# Tuning a minibinder against an AlpA family regulator

The target is an AlpA family transcriptional regulator from Rhodobacterales.

Target sequence: MTALTNSTAIPAEPPKFSPAALVPNALLRTPDVCAVTGMARPTLYEAMAKGIFPRPIKLGEKSSAWGAAEVNMWCAYRLAGKTEDQLKTLVIELTEARKHCA

Starting binder: SRERLRRRAREEARAIVRLMIDQARRQAAESGEGSAEARARFARLLEAMERNEPRFERIILRVLEKEQQ

This is the structural model for those sequences.
């Protein structure tokens, strides 16, 4: 009777792009990511633990962020109706791209 | 074949860029459609997203290749 039986923590509401997410070089902090993806903070952390959302990059001593392009690409996969397995594979590839990026 | 996957990855990358543009356009219209500054920032973002299309294509290709395994 509800979408809760799908076993994914991803909300049914389509992603919204914040002004910060529209900047191509932007680094998004947790509140921006939650707003763009439609995930509440606990849902976001659970998605990262399950490997269906990328982990943030460390910017320095006490700050972390995500690349806007990564978040936008994830949102686009969600809008296109990709499966959880496809999202997990995307997360792996996004994360690997960071490590070899010059 | 790899060529078919590359063609699909290119199509998906273009579709992603179009989805992002359409969503961003709707959001800009809702929040402040008359500002010349806001429109200029939006145009720069769209150009940057289009420049990133080859990066999206490469990542999508790797995803599709793993799906075939």
């Amino acid at each position: 009777m509800t979408a809760l039986t799908n076993s994914t923590a991803i909300p049914a509401e389509p992603p919204k792009f914040s002004p910060a997410a529209l900047v191509p070089n932007a680094l998004l902090r947790t509140p921006d990511v939650c707003a763009v993806t439609g995930m509440a903070r606990p849902t976001l952390y659970e998605a990262m633990a399950k490997g269906i959302f990328p982990r943030p990059i460390k910017l320095g001593e006490k700050s972390s962020a995500w690349g806007a392009a990564e978040v936008n690409m994830w949102c686009a996969y969600r809008l296109a109706g990709k499966t959880e397995d496809q999202l997990k594979t995307l997360v792996i590839e996004l994360t690997e791209a960071r490590k070899h990026c010059a | 074949s790899r060529e078919r996957l590359r063609r699909r990855a290119r199509e998906e990358a273009r579709a992603i860029v179009r989805l992002m543009i359409d969503q961003a356009r709707r959001q800009a219209a809702e929040s402040g459609e008359g500002s010349a500054e806001a429109r200029a920032r939006f145009a720069r973002l769209l150009e940057a997203m289009e420049r990133n299309e080859p990066r999206f294509e490469r990542i999508i290709l790797r995803v599709l290749e793993k799906e075939q395994q």

All structures and effects on binding described here come from a prediction model, not from laboratory measurements.

## Helix 2 and the target's M73 and L22

By the model's reckoning, the I59N mutant binds far more weakly than the starting design, our first incumbent. The binder's I59, on helix 2, rests against the target's M73 and L94, and with asparagine there the complex cannot be placed reliably. A polar amide probably suits this greasy surface poorly.

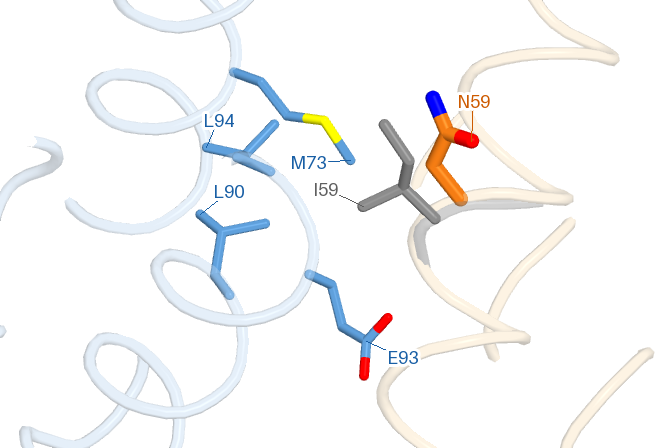
I59N laid onto the earlier pose near the target's M73 and L94, with the old side chain gray, the new one orange and target residues blue. Throughout, dashed lines are the polar contacts of just the one model drawn; the text follows the consensus of the predictions, so the two can differ.

As far as predicted binding goes, M20L+R55A+I59F+K66M is highly detrimental. In the incumbent, M20 on helix 1 lies against the target's F17 and N72, R55 grazes its A69, I59 covers its M73 and L94, and K66 pairs with its E93. The mutant has no dependable pose, and no single change can be blamed.

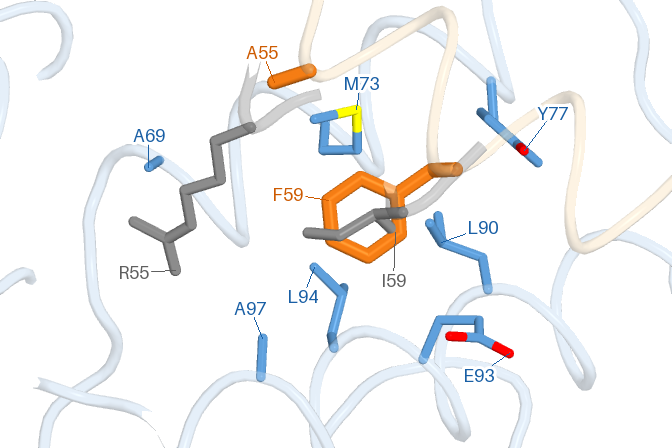
I59F and R55A near the target's A69, M73 and L94.

Where M49I is made, the binder's predicted affinity climbs, and this mutant becomes the incumbent. Methionine at this helix 2 position only brushes the target's N72, whereas isoleucine brushes its L22 and P24. A compact nonpolar group may suit that neighborhood, though such light contacts explain little.

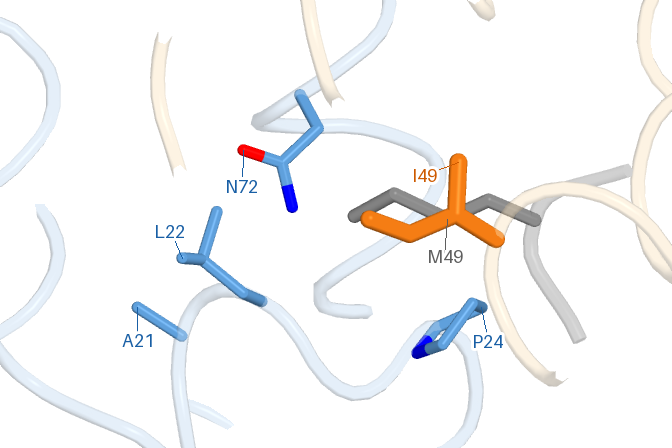
M49I near the target's L22, P24 and N72.

The model rates I49L+R55D+I59L+V63E a much weaker binder than the incumbent, and finds no convincing pose. Before the changes, I49 and R55 make only glancing contacts, I59 meets the target's M73, L94 and A97, and V63 meets its T89, L90 and E93. Placing glutamate beside the acidic E93 could be costly, but this mutant does not isolate that effect.

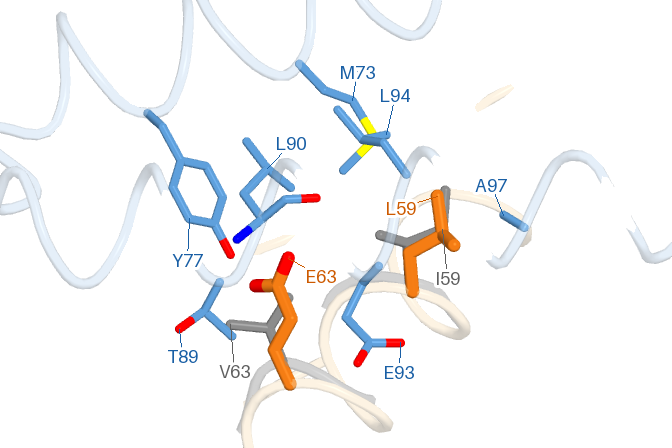
I59L and V63E laid onto the earlier pose near the target's M73, L90, E93 and L94.

## Charged positions on both helices

For binding the target, E12D is predicted to be very harmful. The binder's E12, on helix 1, forms a salt bridge with the target's K82, while the mutant yields no trustworthy pose. Aspartate keeps the charge but is shorter and less favorable in a helix, and either difference might matter.

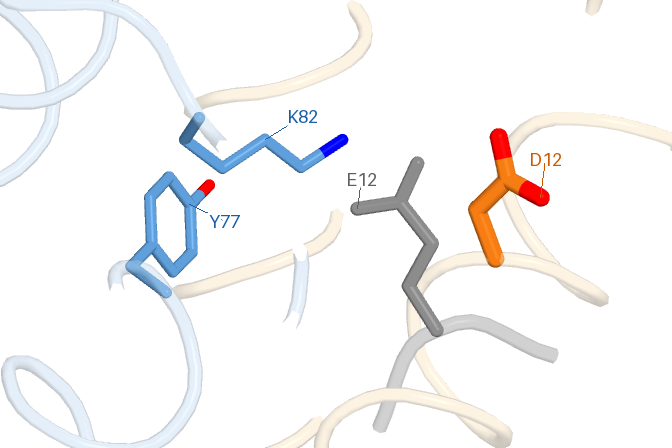
E12D near the target's Y77 and K82.

With K66Q, modelled affinity is roughly preserved, and the incumbent stays. Near the end of helix 2, glutamine keeps lysine's contact with the target's T89 but gives up the salt bridge to its E93. That ion pair seems to contribute little here.

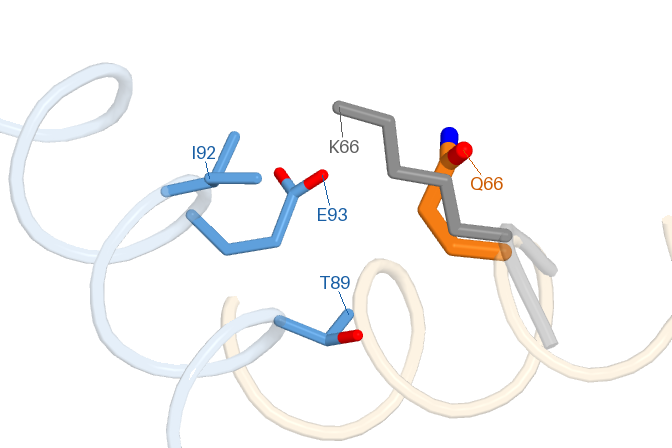
K66Q near the target's T89 and E93.

## The middle of helix 2

By the model's estimate, the F56L mutant is a weaker binder than the incumbent. Both side chains lie against the target's M73, so the contact partner does not explain the loss. A broad aromatic ring may cover methionine better than the smaller leucine does.

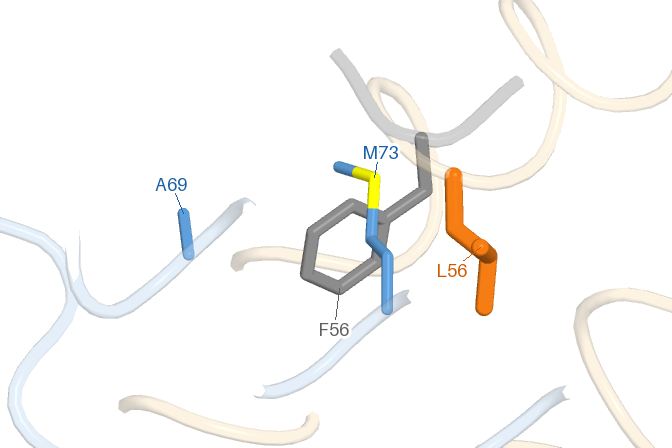
F56L near the target's A69 and M73.

In terms of predicted binding, R55W is beneficial, giving a new incumbent that also carries M49I. Arginine only skims the target's P24, N25 and A69, but tryptophan settles against its A69, E70, M73 and L94. The large ring plausibly extends the nonpolar patch that the binder's F56 and I59 already form around M73.

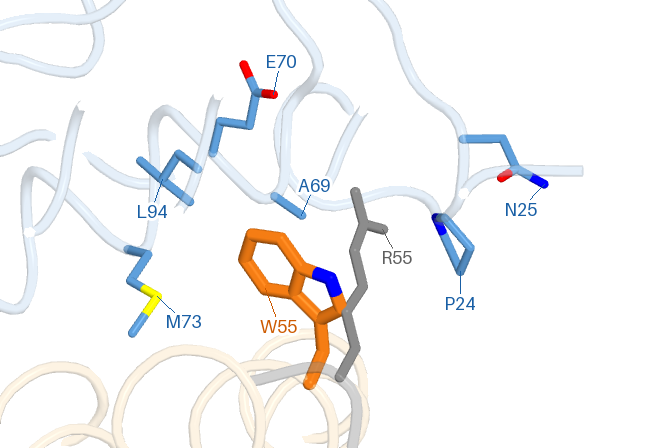
R55W near the target's A69, E70, M73 and L94.

## The target's N-terminal stretch

When Q27F is made, computed affinity slips. The binder's Q27, on helix 1, lies along the target's K16 and F17 and hydrogen-bonds to the F17 backbone. Phenylalanine touches the target's F17 and P19 but cannot make that bond, which likely matters beside a loop with exposed backbone groups. The binder's L19 also loses the target's A80.

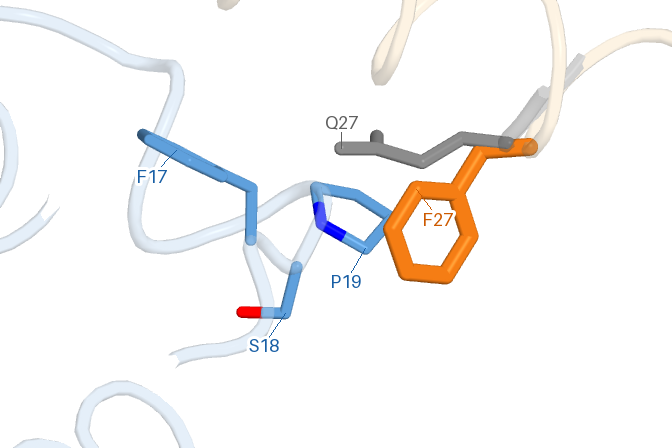
Q27F near the target's F17, S18 and P19, with the old binder laid onto the new pose.

The model judges I49L to bind less well than the incumbent. By now the binder's I49 sits firmly against the target's L22, whereas leucine holds no lasting contact. The two residues are isomers, so shape, perhaps isoleucine's branch close to the backbone, appears to count for more than greasiness alone.

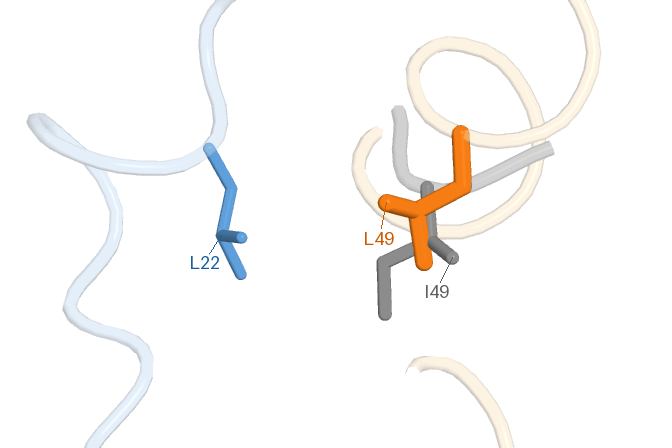
I49L near the target's L22.

## The binder's C-terminal end and the target's E93

As far as modelled binding goes, E30A+I60L+K66R+E67L is favorable, and all four changes pass into the new incumbent. L60 keeps isoleucine's contact with the target's M73 and adds its Y77. K66 by this stage touches only the target's T89, while R66 forms a salt bridge with its E93. Position 67 trades a faint contact with the target's Q86 for one with its T89, and position 30 makes no lasting contact either way.

Better nonpolar coverage and charge pairing may both help, but no change earns the credit alone. The gain comes even though the binder's E12 loses its bridge to the target's K82.

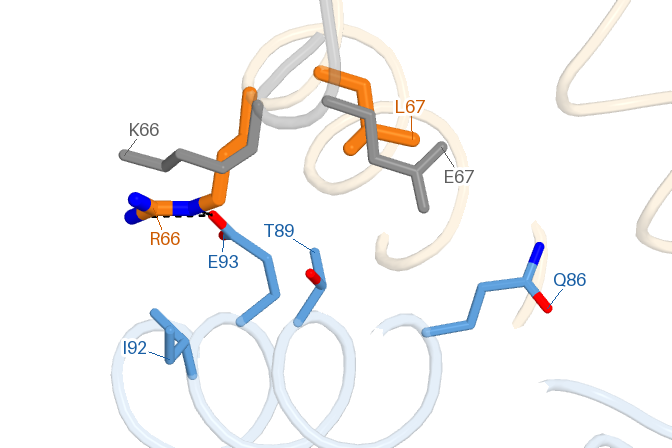
K66R and E67L near the target's Q86, T89 and E93.

## Helix 1 and its neighbors on helix 2

Where Q27F is made in this incumbent, predicted affinity falls sharply. The ring lies against the target's P15 and P19, in place of glutamine's contacts with its K16 and F17 and the backbone hydrogen bond. The binder's M20 also loses the target's F17 and A76. Both tests at position 27 suggest that glutamine helps hold the loop in place.

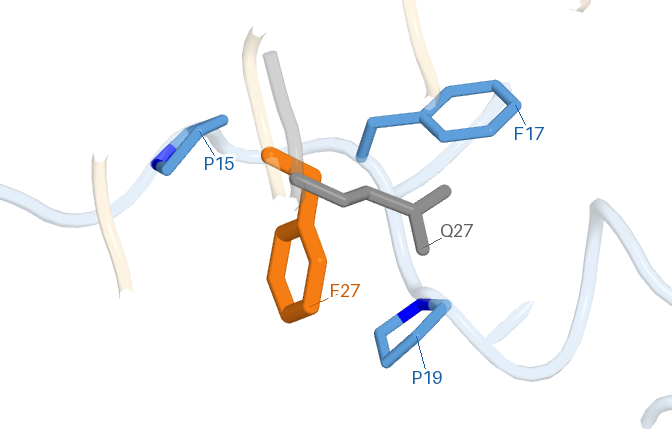
Q27F near the target's P15, F17 and P19, with the old binder laid onto the new pose.

By the model's reckoning, the I16V mutant is far weaker than the incumbent. Isoleucine on helix 1 spans the target's M73 and A76, but valine, one carbon smaller, reaches only A76. The binder's N52 also loses its hydrogen bond to the target's L22 backbone, so a small gap may unsettle the wider interface.

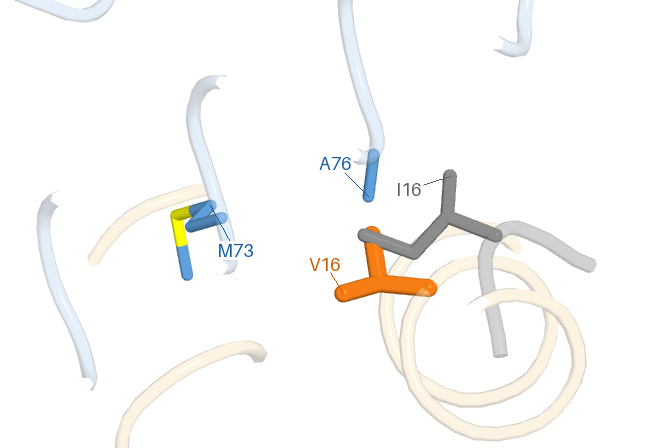
I16V near the target's M73 and A76.

For predicted binding, E12D+A48S+I59V+L60A is strongly detrimental. V59 keeps the target's M73 but loses its L94, and A60 scarcely reaches the M73 and Y77 that leucine covered. Position 48 moves from the target's P19 and L22 to its P24, while position 12 has no stable contact before or after. A thinner nonpolar core is a plausible cause, though the changes cannot be separated.

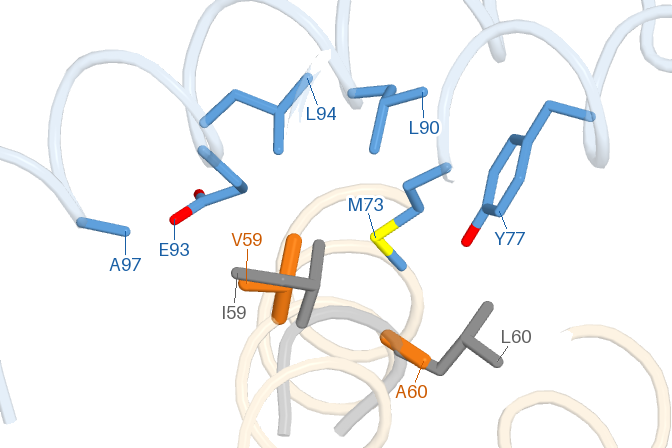
I59V and L60A near the target's M73, Y77 and L94.

With A48F, computed affinity drops steeply. Alanine on helix 2 nestles against the target's P19 and L22, whereas phenylalanine lies against its A68, A69 and N72. The binder's L45 loses the target's F17 and S18, and its I16 loses the target's M73. The ring is probably too bulky for alanine's niche and forces a rearrangement.

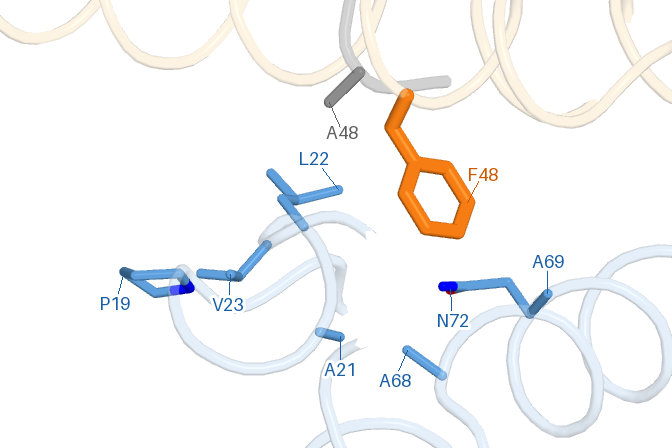
A48F near the target's P19, L22, A69 and N72.

The model ranks E12D, made alone in this incumbent, as a far weaker binder. Neither side chain keeps a target contact, so a broken salt bridge cannot explain this result. The binder's Q23 loses its hydrogen bond to the target's P15 backbone, and its M20 loses the target's A76. Aspartate may disturb helix 1 itself, which would also fit the earlier E12D result.

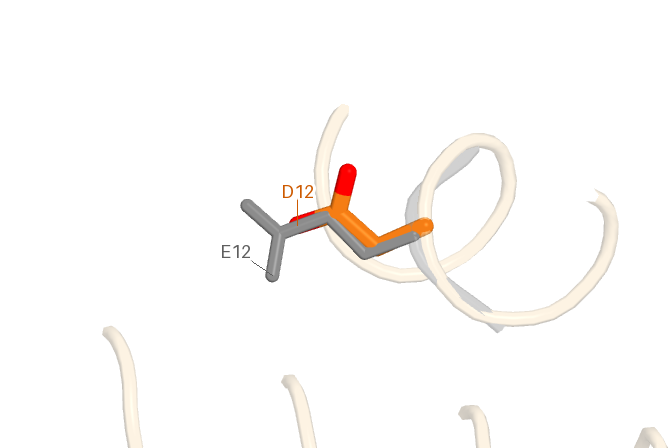
E12D, with no target residue close enough to be drawn.

## What this target wants

The best design carries E30A+M49I+R55W+I60L+K66R+E67L. It is predicted to bind far better than the starting design, and the model is confident in its interface.

Final binder: SRERLRRRAREEARAIVRLMIDQARRQAAASGEGSAEARARFARLLEAIERNEPWFERILLRVLERLQQ

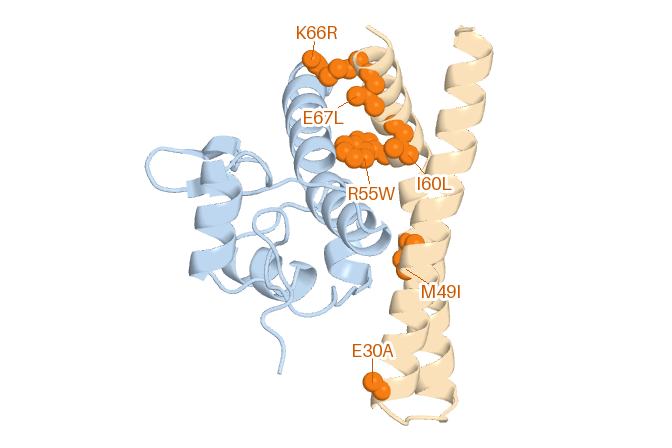
The whole final complex, with the target pale blue, the binder pale orange and side chains that differ from the start as orange spheres.

The predictions favor full nonpolar coverage of the target's M73 and nearby A76, Y77 and L94. The binder supplies it with aromatic rings at 55 and 56 and sizeable aliphatic side chains at 16, 59 and 60. Along the target's N-terminal stretch, they favor a close fit: a small residue at binder position 48, isoleucine at 49 and a hydrogen-bonding glutamine at 27. The binder's Q23 and N52 also bond to backbone there, and its L19, M20 and L45 add nonpolar contacts, though none was tested alone.

The binder's R62 and R66 pair with the target's E93, but the neutral K66Q result suggests that charge at 66 is secondary. The predictions argue against shrinking binder positions 16 or 56, asparagine at 59, leucine at 49, phenylalanine at 27 or 48, and aspartate at 12, even when that position makes no steady contact with the target.